Researcher: The target is 5-formyltetrahydrofolate cyclo-ligase, with this sequence: MTDLTKDKTKARKDAFARRKTAHAASGKDAAAHLAAVLARYRGMPLSGYLPIRTEIDPLPAMAEAAAHGPVGIPVIPGPDQPLNFARWTPDMPLVDGPFGAAIPAEPEFFEPELVIVPLVAFDAYGGRLGYGGGFYDRTLELLRQRRPTLAIGFAFDQQEAESLPLEPTDQPLDMLVTQSRVLNFNGTGAPQEP

The starting design is an 85-residue minibinder: MKSKALERLEKIADDDFDDSEKKAYERLKKAMKKLRKKYKGRPDKAQDALGELYNIFVNDDDDDVFIILINFSDLILEYLEENDQ

Here is the predicted structure of the unmutated complex.
């Protein structure tokens, strides 16, 4: 195993433990800052995600956004592929999909211009560590070749790490939102004042 | 078993995993072997088999199983693709 792979494995394990604790303590208002951010982009096609395991829950913010424009959820077409995004509405019936994901029975695909990105860990400079499949990096690369695409990471404060073992192919975040904060990055990965 | 991909995984587990991770890896290995047997002679189904592994472990209480699965998915896919002719 490479030193980078070892470092990523440990970083994920440490961050999962902190996320699990934060999730157990989280309240109904965890998505309030995300909702406030999304209100500035009403009408923009966006994607969120259905939270799995101990992920911070974006669904209240997604439901609010769905009143003002198209909202999608990711659909995995296969390993090593970019994500597709299927239109989603609150209370929409979902079926079991591949790779442990719930999906609409009859997906209507679209391209988002704002992507809410789940992650395992982040740093103060806009670095993020995902699940290791590269889905969001491939997806953001593809979307950004076609048009400007905002990437907003959503995580608990406790998922912040002092440093992350990152690869040069990672697509940058524009913002990181937690239950208590909004971090803006100016394209250099440096945090900016809210 | 004569898989080069599995030999690499075994060495990683022996050299780098703690006791908890080794137990998680053994659970993952059992599922990998079942899926390779299920799709014997069908290397074109290796990606489907990997998807089935994700479905098995996505909601598992043991974080180590899912972390190992995502960190080493390329080697696991290689193992699933090594089906006998």
């Amino acid at each position: 195993m490479t030193d980078l792979t070892k470092d990523k494995t440990k970083a994920r394990k440490d961050a999962f433990a902190r996320r699990k604790t934060a999730h157990a303590a989280s309240g109904k208002d965890a998505a309030a800052h995300l909702a406030a951010v999304l209100a500035r982009y009403r009408g923009m096609p966006l994607s969120g995600y259905l939270p799995i395991r101990t992920e911070i829950d974006p669904l209240p913010a997604m439901a609010e956004a769905a009143a003002h424009g198209p909202v999608g959820i990711p659909v995995i077409p296969g390993p090593d592929q970019p994500l597709n995004f299927a239109r989603w509405t609150p209370d929409m019936p979902l079926v079991d999909g591949p790779f442990g994901a719930a999906i609409p029975a009859e997906p209507e695909f679209f391209e988002p211009e704002l992507v809410i990105v789940p992650l395992v860990a982040f740093d103060a400079y806009g670095g993020r560590l995902g699940y290791g499949g590269g889905f969001y990096d491939r997806t953001l690369e593809l979307l950004r070749q076609r048009r400007p695409t905002l990437a907003i990471g959503f995580a608990f404060d406790q998922q912040e790490a002092e440093s992350l073992p990152l690869e040069p192919t990672d697509q940058p975040l524009d913002m990181l939102v937690t239950q208590s904060r909004v971090l803006n990055f100016n394209g250099t990965g440096a945090p900016q004042e809210p | 078993m004569k898989s080069k991909a599995l030999e690499r995984l075994e060495k990683i587990a022996d050299d780098d995993f703690d006791d908890s991770e080794k137990k998680a890896y053994e659970r993952l290995k059992k599922a990998m072997k079942k899926l390779r047997k299920k799709y014997k002679g069908r290397p074109d189904k290796a990606q489907d088999a990997l998807g089935e592994l994700y479905n098995i472990f996505v909601n598992d209480d043991d974080d180590d199983v899912f972390i190992i699965l995502i960190n080493f998915s390329d080697l696991i896919l290689e193992y699933l693709e090594e089906n006998d002719q």

Where does it sit?

Modeller: Binder helix 4 lies along the target helix carrying T9, R12, K13 and F16, while binder helix 3 meets target loops around P79 and F99. Acidic binder residues pair with target K6, K13, K20 and R53. None of these binders has been made or assayed, so every structure and binding effect here is a prediction.

Researcher: Each candidate is built on the best design so far, the incumbent, and compared with it. What does E21→I/F66→T do, in helices 2 and 4?

Modeller: The pair is predicted to weaken binding, so the starting design stays. In that design, E21 forms a salt bridge with target K13 and F66 rests against target R53. The mutations remove a charge and an aromatic ring, but the candidate's placement is too uncertain to say what the new residues touch.

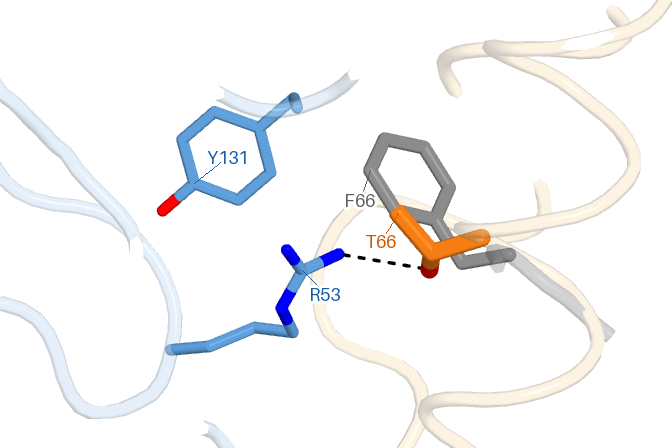
F66→T near target R53 and Y131, with the old side chain gray, the new one orange and target residues blue. The close-ups each come from a single predicted structure, whose polar contacts are dashed; the text goes by what most predictions agree on, which may be fewer bonds.

Researcher: What about the charge reversal E26→K in helix 2?

Modeller: Predicted binding is about the same, and the incumbent stands. Neither side chain keeps contact with the target. Elsewhere, binder D16 loses its salt bridge to target K6, at no evident cost.

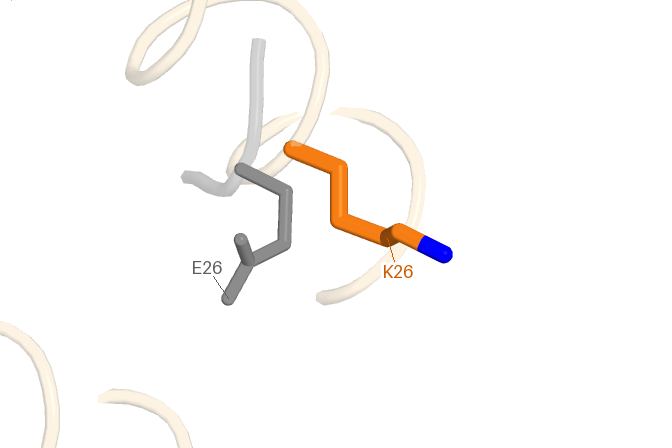
E26→K, with no target residue near enough to draw.

Researcher: And Q47→W, in helix 3?

Modeller: That is predicted to strengthen binding greatly, and it becomes the incumbent. The glutamine touches only target P79, whereas the tryptophan spreads across target I76, G78, P79, F99 and F135. Its broad ring probably buries a nonpolar patch that glutamine leaves mostly uncovered. Binder N55 also gains a hydrogen bond to the backbone of target G97, although binder N71 loses one to target T9.

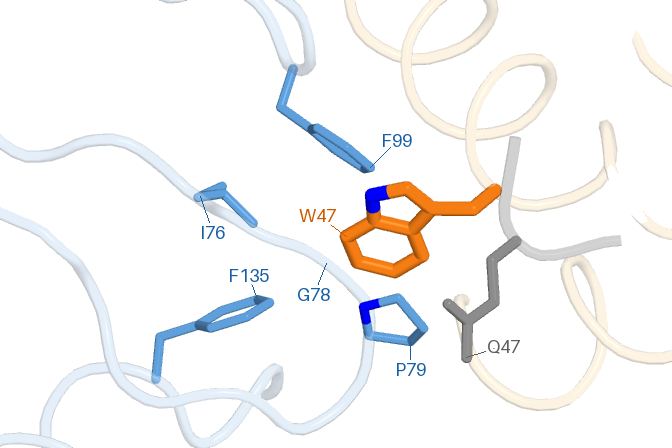
Q47→W among target I76, G78, P79, F99 and F135.

Researcher: One turn along that helix, how does G51→D fare?

Modeller: It is expected to weaken binding and is dropped. The glycine makes a backbone-to-backbone hydrogen bond with target F99. Aspartate still bonds to that backbone and presses against the residue, but binder N55 loses its bond to target G97. I infer that the helix runs too close to this loop to take an acidic side chain comfortably.

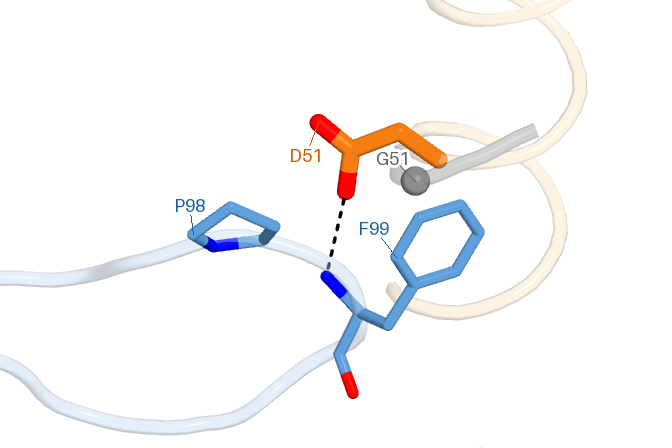
G51→D beside target P98 and F99.

Researcher: What happens with I12→L/N55→L, in helices 1 and 3?

Modeller: Together they are predicted to weaken binding, so neither is kept. Either side chain at 12 touches target M1. N55, however, hydrogen-bonds to the backbone of target G97, F99 and G100, while leucine only grazes G100. Leucine has no side-chain amide to make those bonds, so it is the likelier cause, though the pairing prevents certainty.

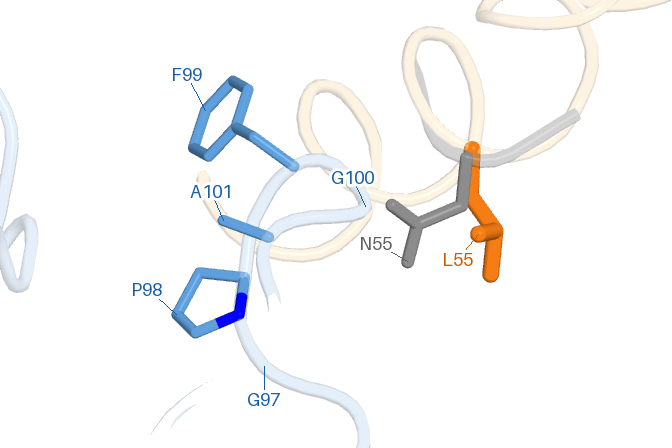
N55→L by the target stretch from G97 to A101.

Researcher: And L50→D in helix 3, with D60→N in the following loop?

Modeller: This candidate is also set aside, as it is predicted to weaken binding. Residue 60 keeps its backbone hydrogen bond to target R53. Residue 50 still meets target F99, but now offers a carboxylate to an aromatic ring, and binder W47 loses contact with target F135. Charge beside that nonpolar patch is a plausible cause.

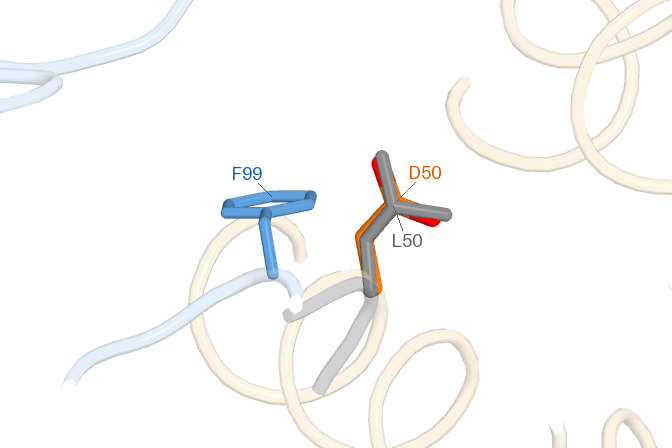
L50→D next to target F99.

Researcher: What does N71→S do in helix 4?

Modeller: Serine is predicted to strengthen binding, giving a new incumbent that carries W47 and S71. The asparagine touches target T9 and hydrogen-bonds to target R12; serine hydrogen-bonds to both. Binder D63 and F66 also gain contact with target F16, and binder D64 bridges to target K13. The small, neutral side chain may let the helices settle together more snugly.

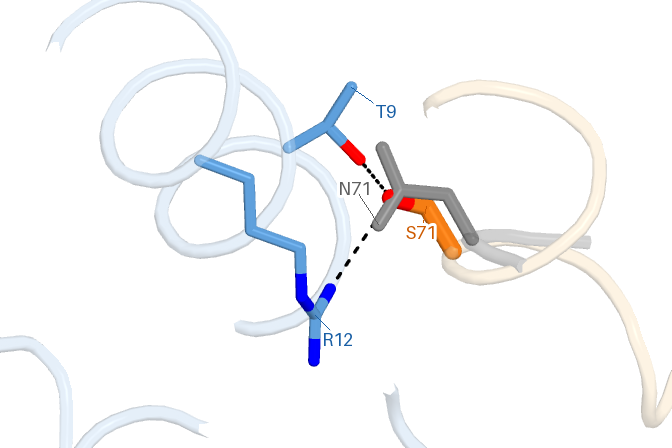
N71→S with target T9 and R12.

Researcher: How about G51→E/I67→D, in helices 3 and 4?

Modeller: They are predicted to weaken binding severely and are discarded. G51 only brushes target F99 in the incumbent, whereas glutamate pushes against target P98 and F99. I67 lies across target R12, K13 and F16, but aspartate retains only F16. The binder shifts, losing its N55 bond to target F99 and its D18 salt bridge to target K13. Crowding at 51 and lost nonpolar contact at 67 could both contribute.

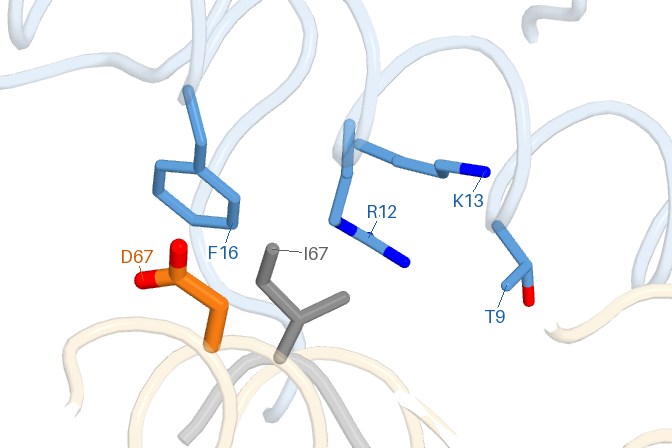
I67→D facing target T9, R12, K13 and F16.

Researcher: Does R8→L in helix 1 change anything?

Modeller: Predicted binding hardly moves, so R8 stays. The arginine just skims target M1, and leucine makes no lasting contact. This position appears to be peripheral.

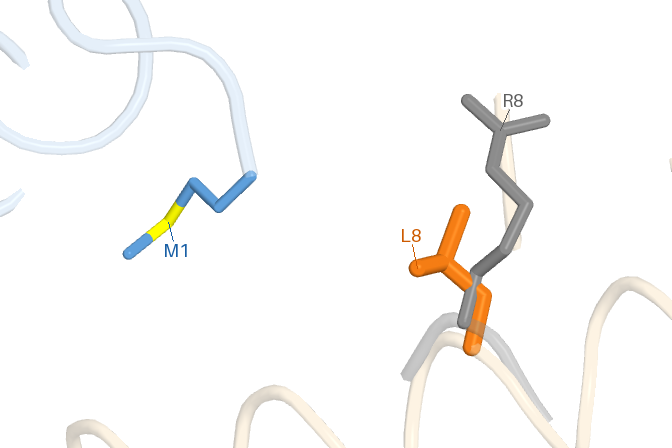
R8→L near target M1.

Researcher: E21→D/I70→V shortens a side chain in each of helices 2 and 4. What follows?

Modeller: The combination is predicted to weaken binding and is not adopted. Aspartate preserves the salt bridge to target K13. Isoleucine at 70 reaches target R12, F16 and Y131, while valine reaches only Y131, and binder I67 also loses R12. That thinner packing is the more visible explanation, although I70→V is not isolated.

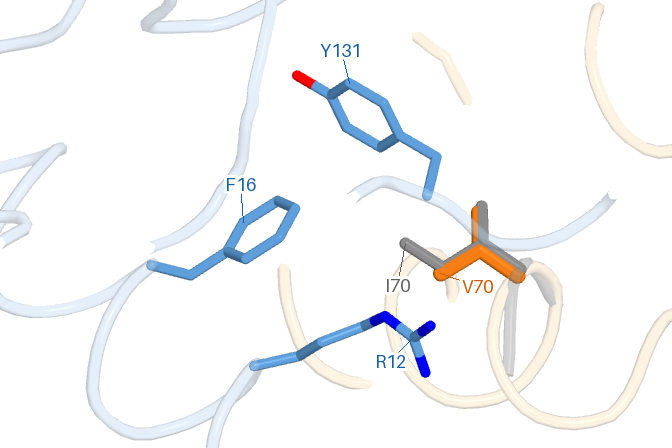
I70→V with target R12, F16 and Y131.

Researcher: What about Y54→F in helix 3?

Modeller: It leaves predicted binding essentially level, and Y54 remains. Both rings lie against target F99, which suggests the hydroxyl adds little.

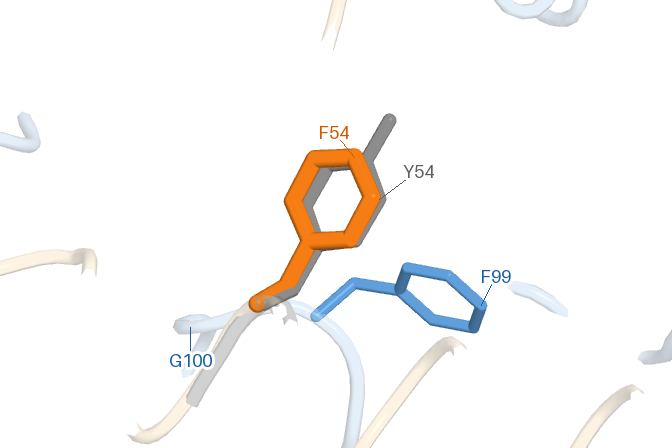
Y54→F beside target F99 and G100.

Researcher: And adding hydroxyls in helix 4, with F66→Y/F72→Y?

Modeller: These are predicted to strengthen binding, and both join the incumbent. Residue 66 keeps target F16 and R53 but gives up target Y131. Residue 72 keeps target T5 and adds target M1, while binder G51 regains its backbone bond to target F99. Neither hydroxyl shows a hydrogen bond to the target, so the contacts explain the gain only partly, and neither mutation can take sole credit.

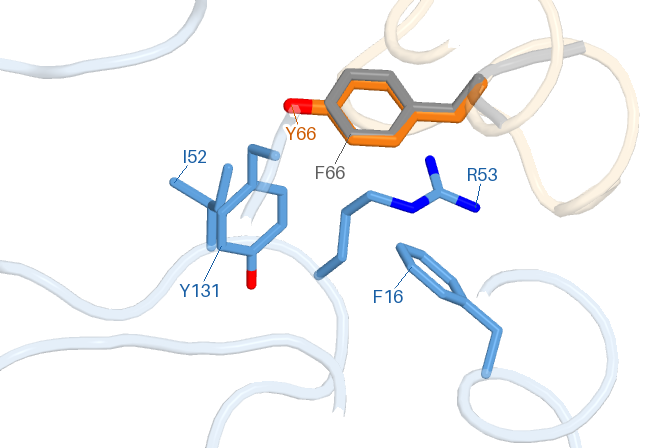
F66→Y among target F16, I52, R53 and Y131.

Researcher: What comes of E81→K, near the end of helix 4?

Modeller: No real change in binding is predicted, and E81 is retained. Neither residue engages the target, so the reversed charge has no steady partner there.

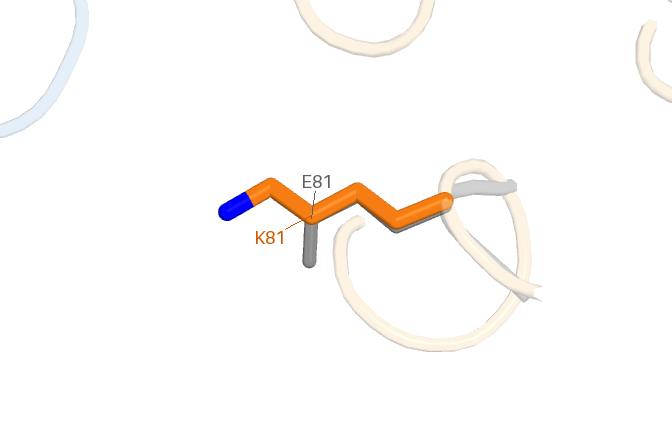
E81→K, with no target residue in drawing range.

Researcher: And Y25→F in helix 2?

Modeller: The incumbent holds, with predicted binding much the same. Neither ring makes a stable contact with the target.

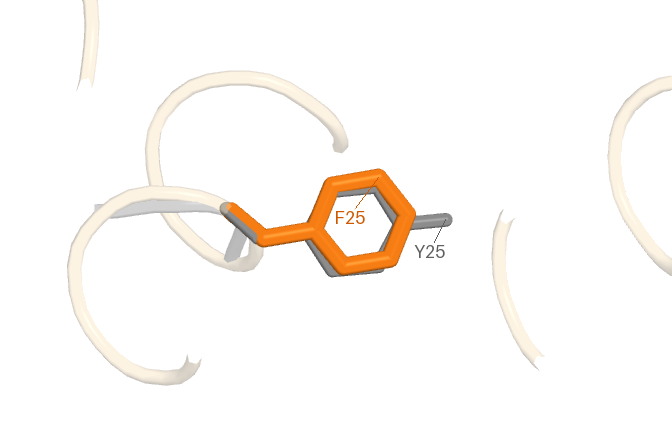
Y25→F, with no target residue close enough to show.

Researcher: How does E21→Q/D60→N do, turning acids in helix 2 and the loop into amides?

Modeller: Binding is expected to stay roughly as it is, so the pair is not kept. Glutamine gives up the salt bridge to target K13 and only lightly touches it and target T9. Residue 60 still bonds to target R53 through its backbone. Both charges seem dispensable, which points suspicion at F66→T, L50→D and I70→V in the earlier pairs without proving it.

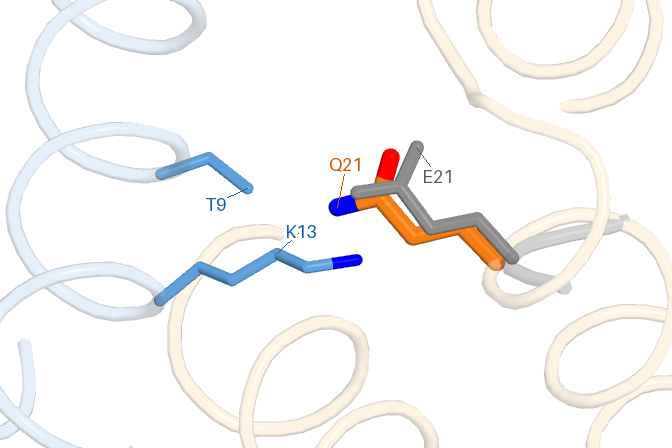
E21→Q near target T9 and K13.

Researcher: Back in helix 4, what does S71→D do?

Modeller: Aspartate is predicted to weaken binding, so serine stays. It keeps the hydrogen bond to target T9 and turns the one to target R12 into a salt bridge. Yet binder D63 and Y66 both lose contact with target F16, contacts that these positions gain when serine replaces asparagine. Aspartate is about as large as asparagine, so size may matter more here than a complementary charge.

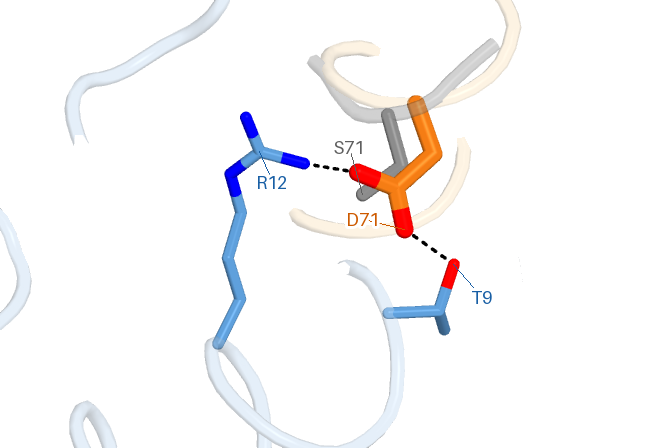
S71→D with target T9 and R12.

Researcher: What about K33→L in helix 2?

Modeller: The prediction is for similar binding, and K33 stays. With neither side chain settling on the target, the added hydrophobicity has nothing there to cover.

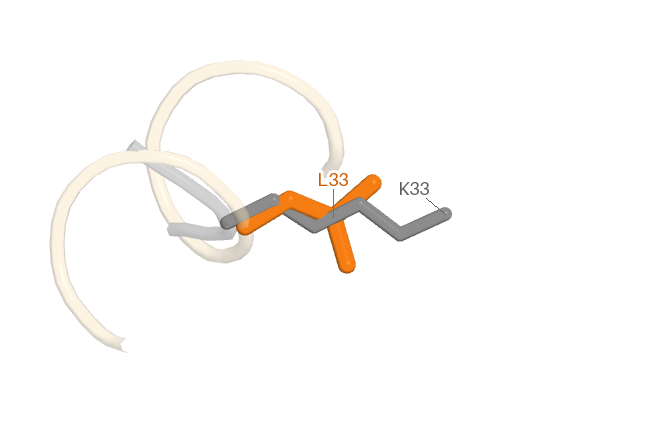
K33→L, with no target residue nearby to draw.

Researcher: And E7→K in helix 1?

Modeller: It makes little difference to predicted binding and is not carried forward. Neither residue has a steady target partner, and binder E21 loses some packing against target K13 without apparent penalty.

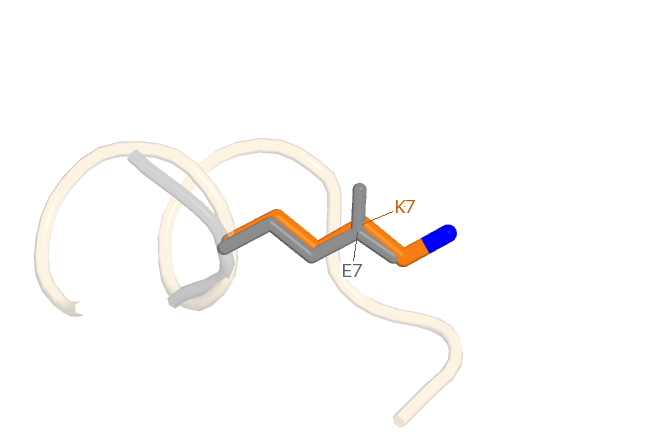
E7→K, with no target residue near enough to include.

Researcher: Which design comes out best overall?

Modeller: The one carrying Q47→W/F66→Y/N71→S/F72→Y. It is predicted to bind far more strongly than the start, and its modelled interface is confident. Its sequence is: MKSKALERLEKIADDDFDDSEKKAYERLKKAMKKLRKKYKGRPDKAWDALGELYNIFVNDDDDDVYIILISYSDLILEYLEENDQ

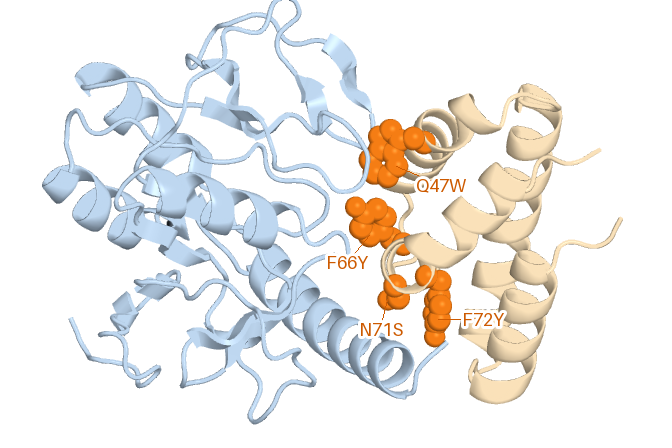
The final complex, with the target pale blue, the binder pale orange and the side chains that differ from the start as orange spheres.

Researcher: So what does this target want from a binder?

Modeller: On helix 3, the predictions favor a large aromatic at 47, covering the patch around target P79, F99 and F135. They also favor nonpolar L50 and a ring at 54 against target F99, glycine at 51, and N55 bonding to the neighboring target backbone.

On helix 4, they favor a small, neutral hydrogen-bonding residue at 71 for target T9 and R12, isoleucines at 67 and 70 over target F16, and tyrosines together at 66 and 72. The case for 50, 55, 66, 67, 70 and 72 rests on paired mutations. Binder D16, D18, D63 and D64 pair with the target's basic residues in the model, though their individual value is untested.

The predictions argue against acids at 51 and 71, and probably at 50 and 67, and against trading well-fitted packing or backbone hydrogen bonds for charge or hydrophobicity alone. Mutations away from the interface offer no predicted gain.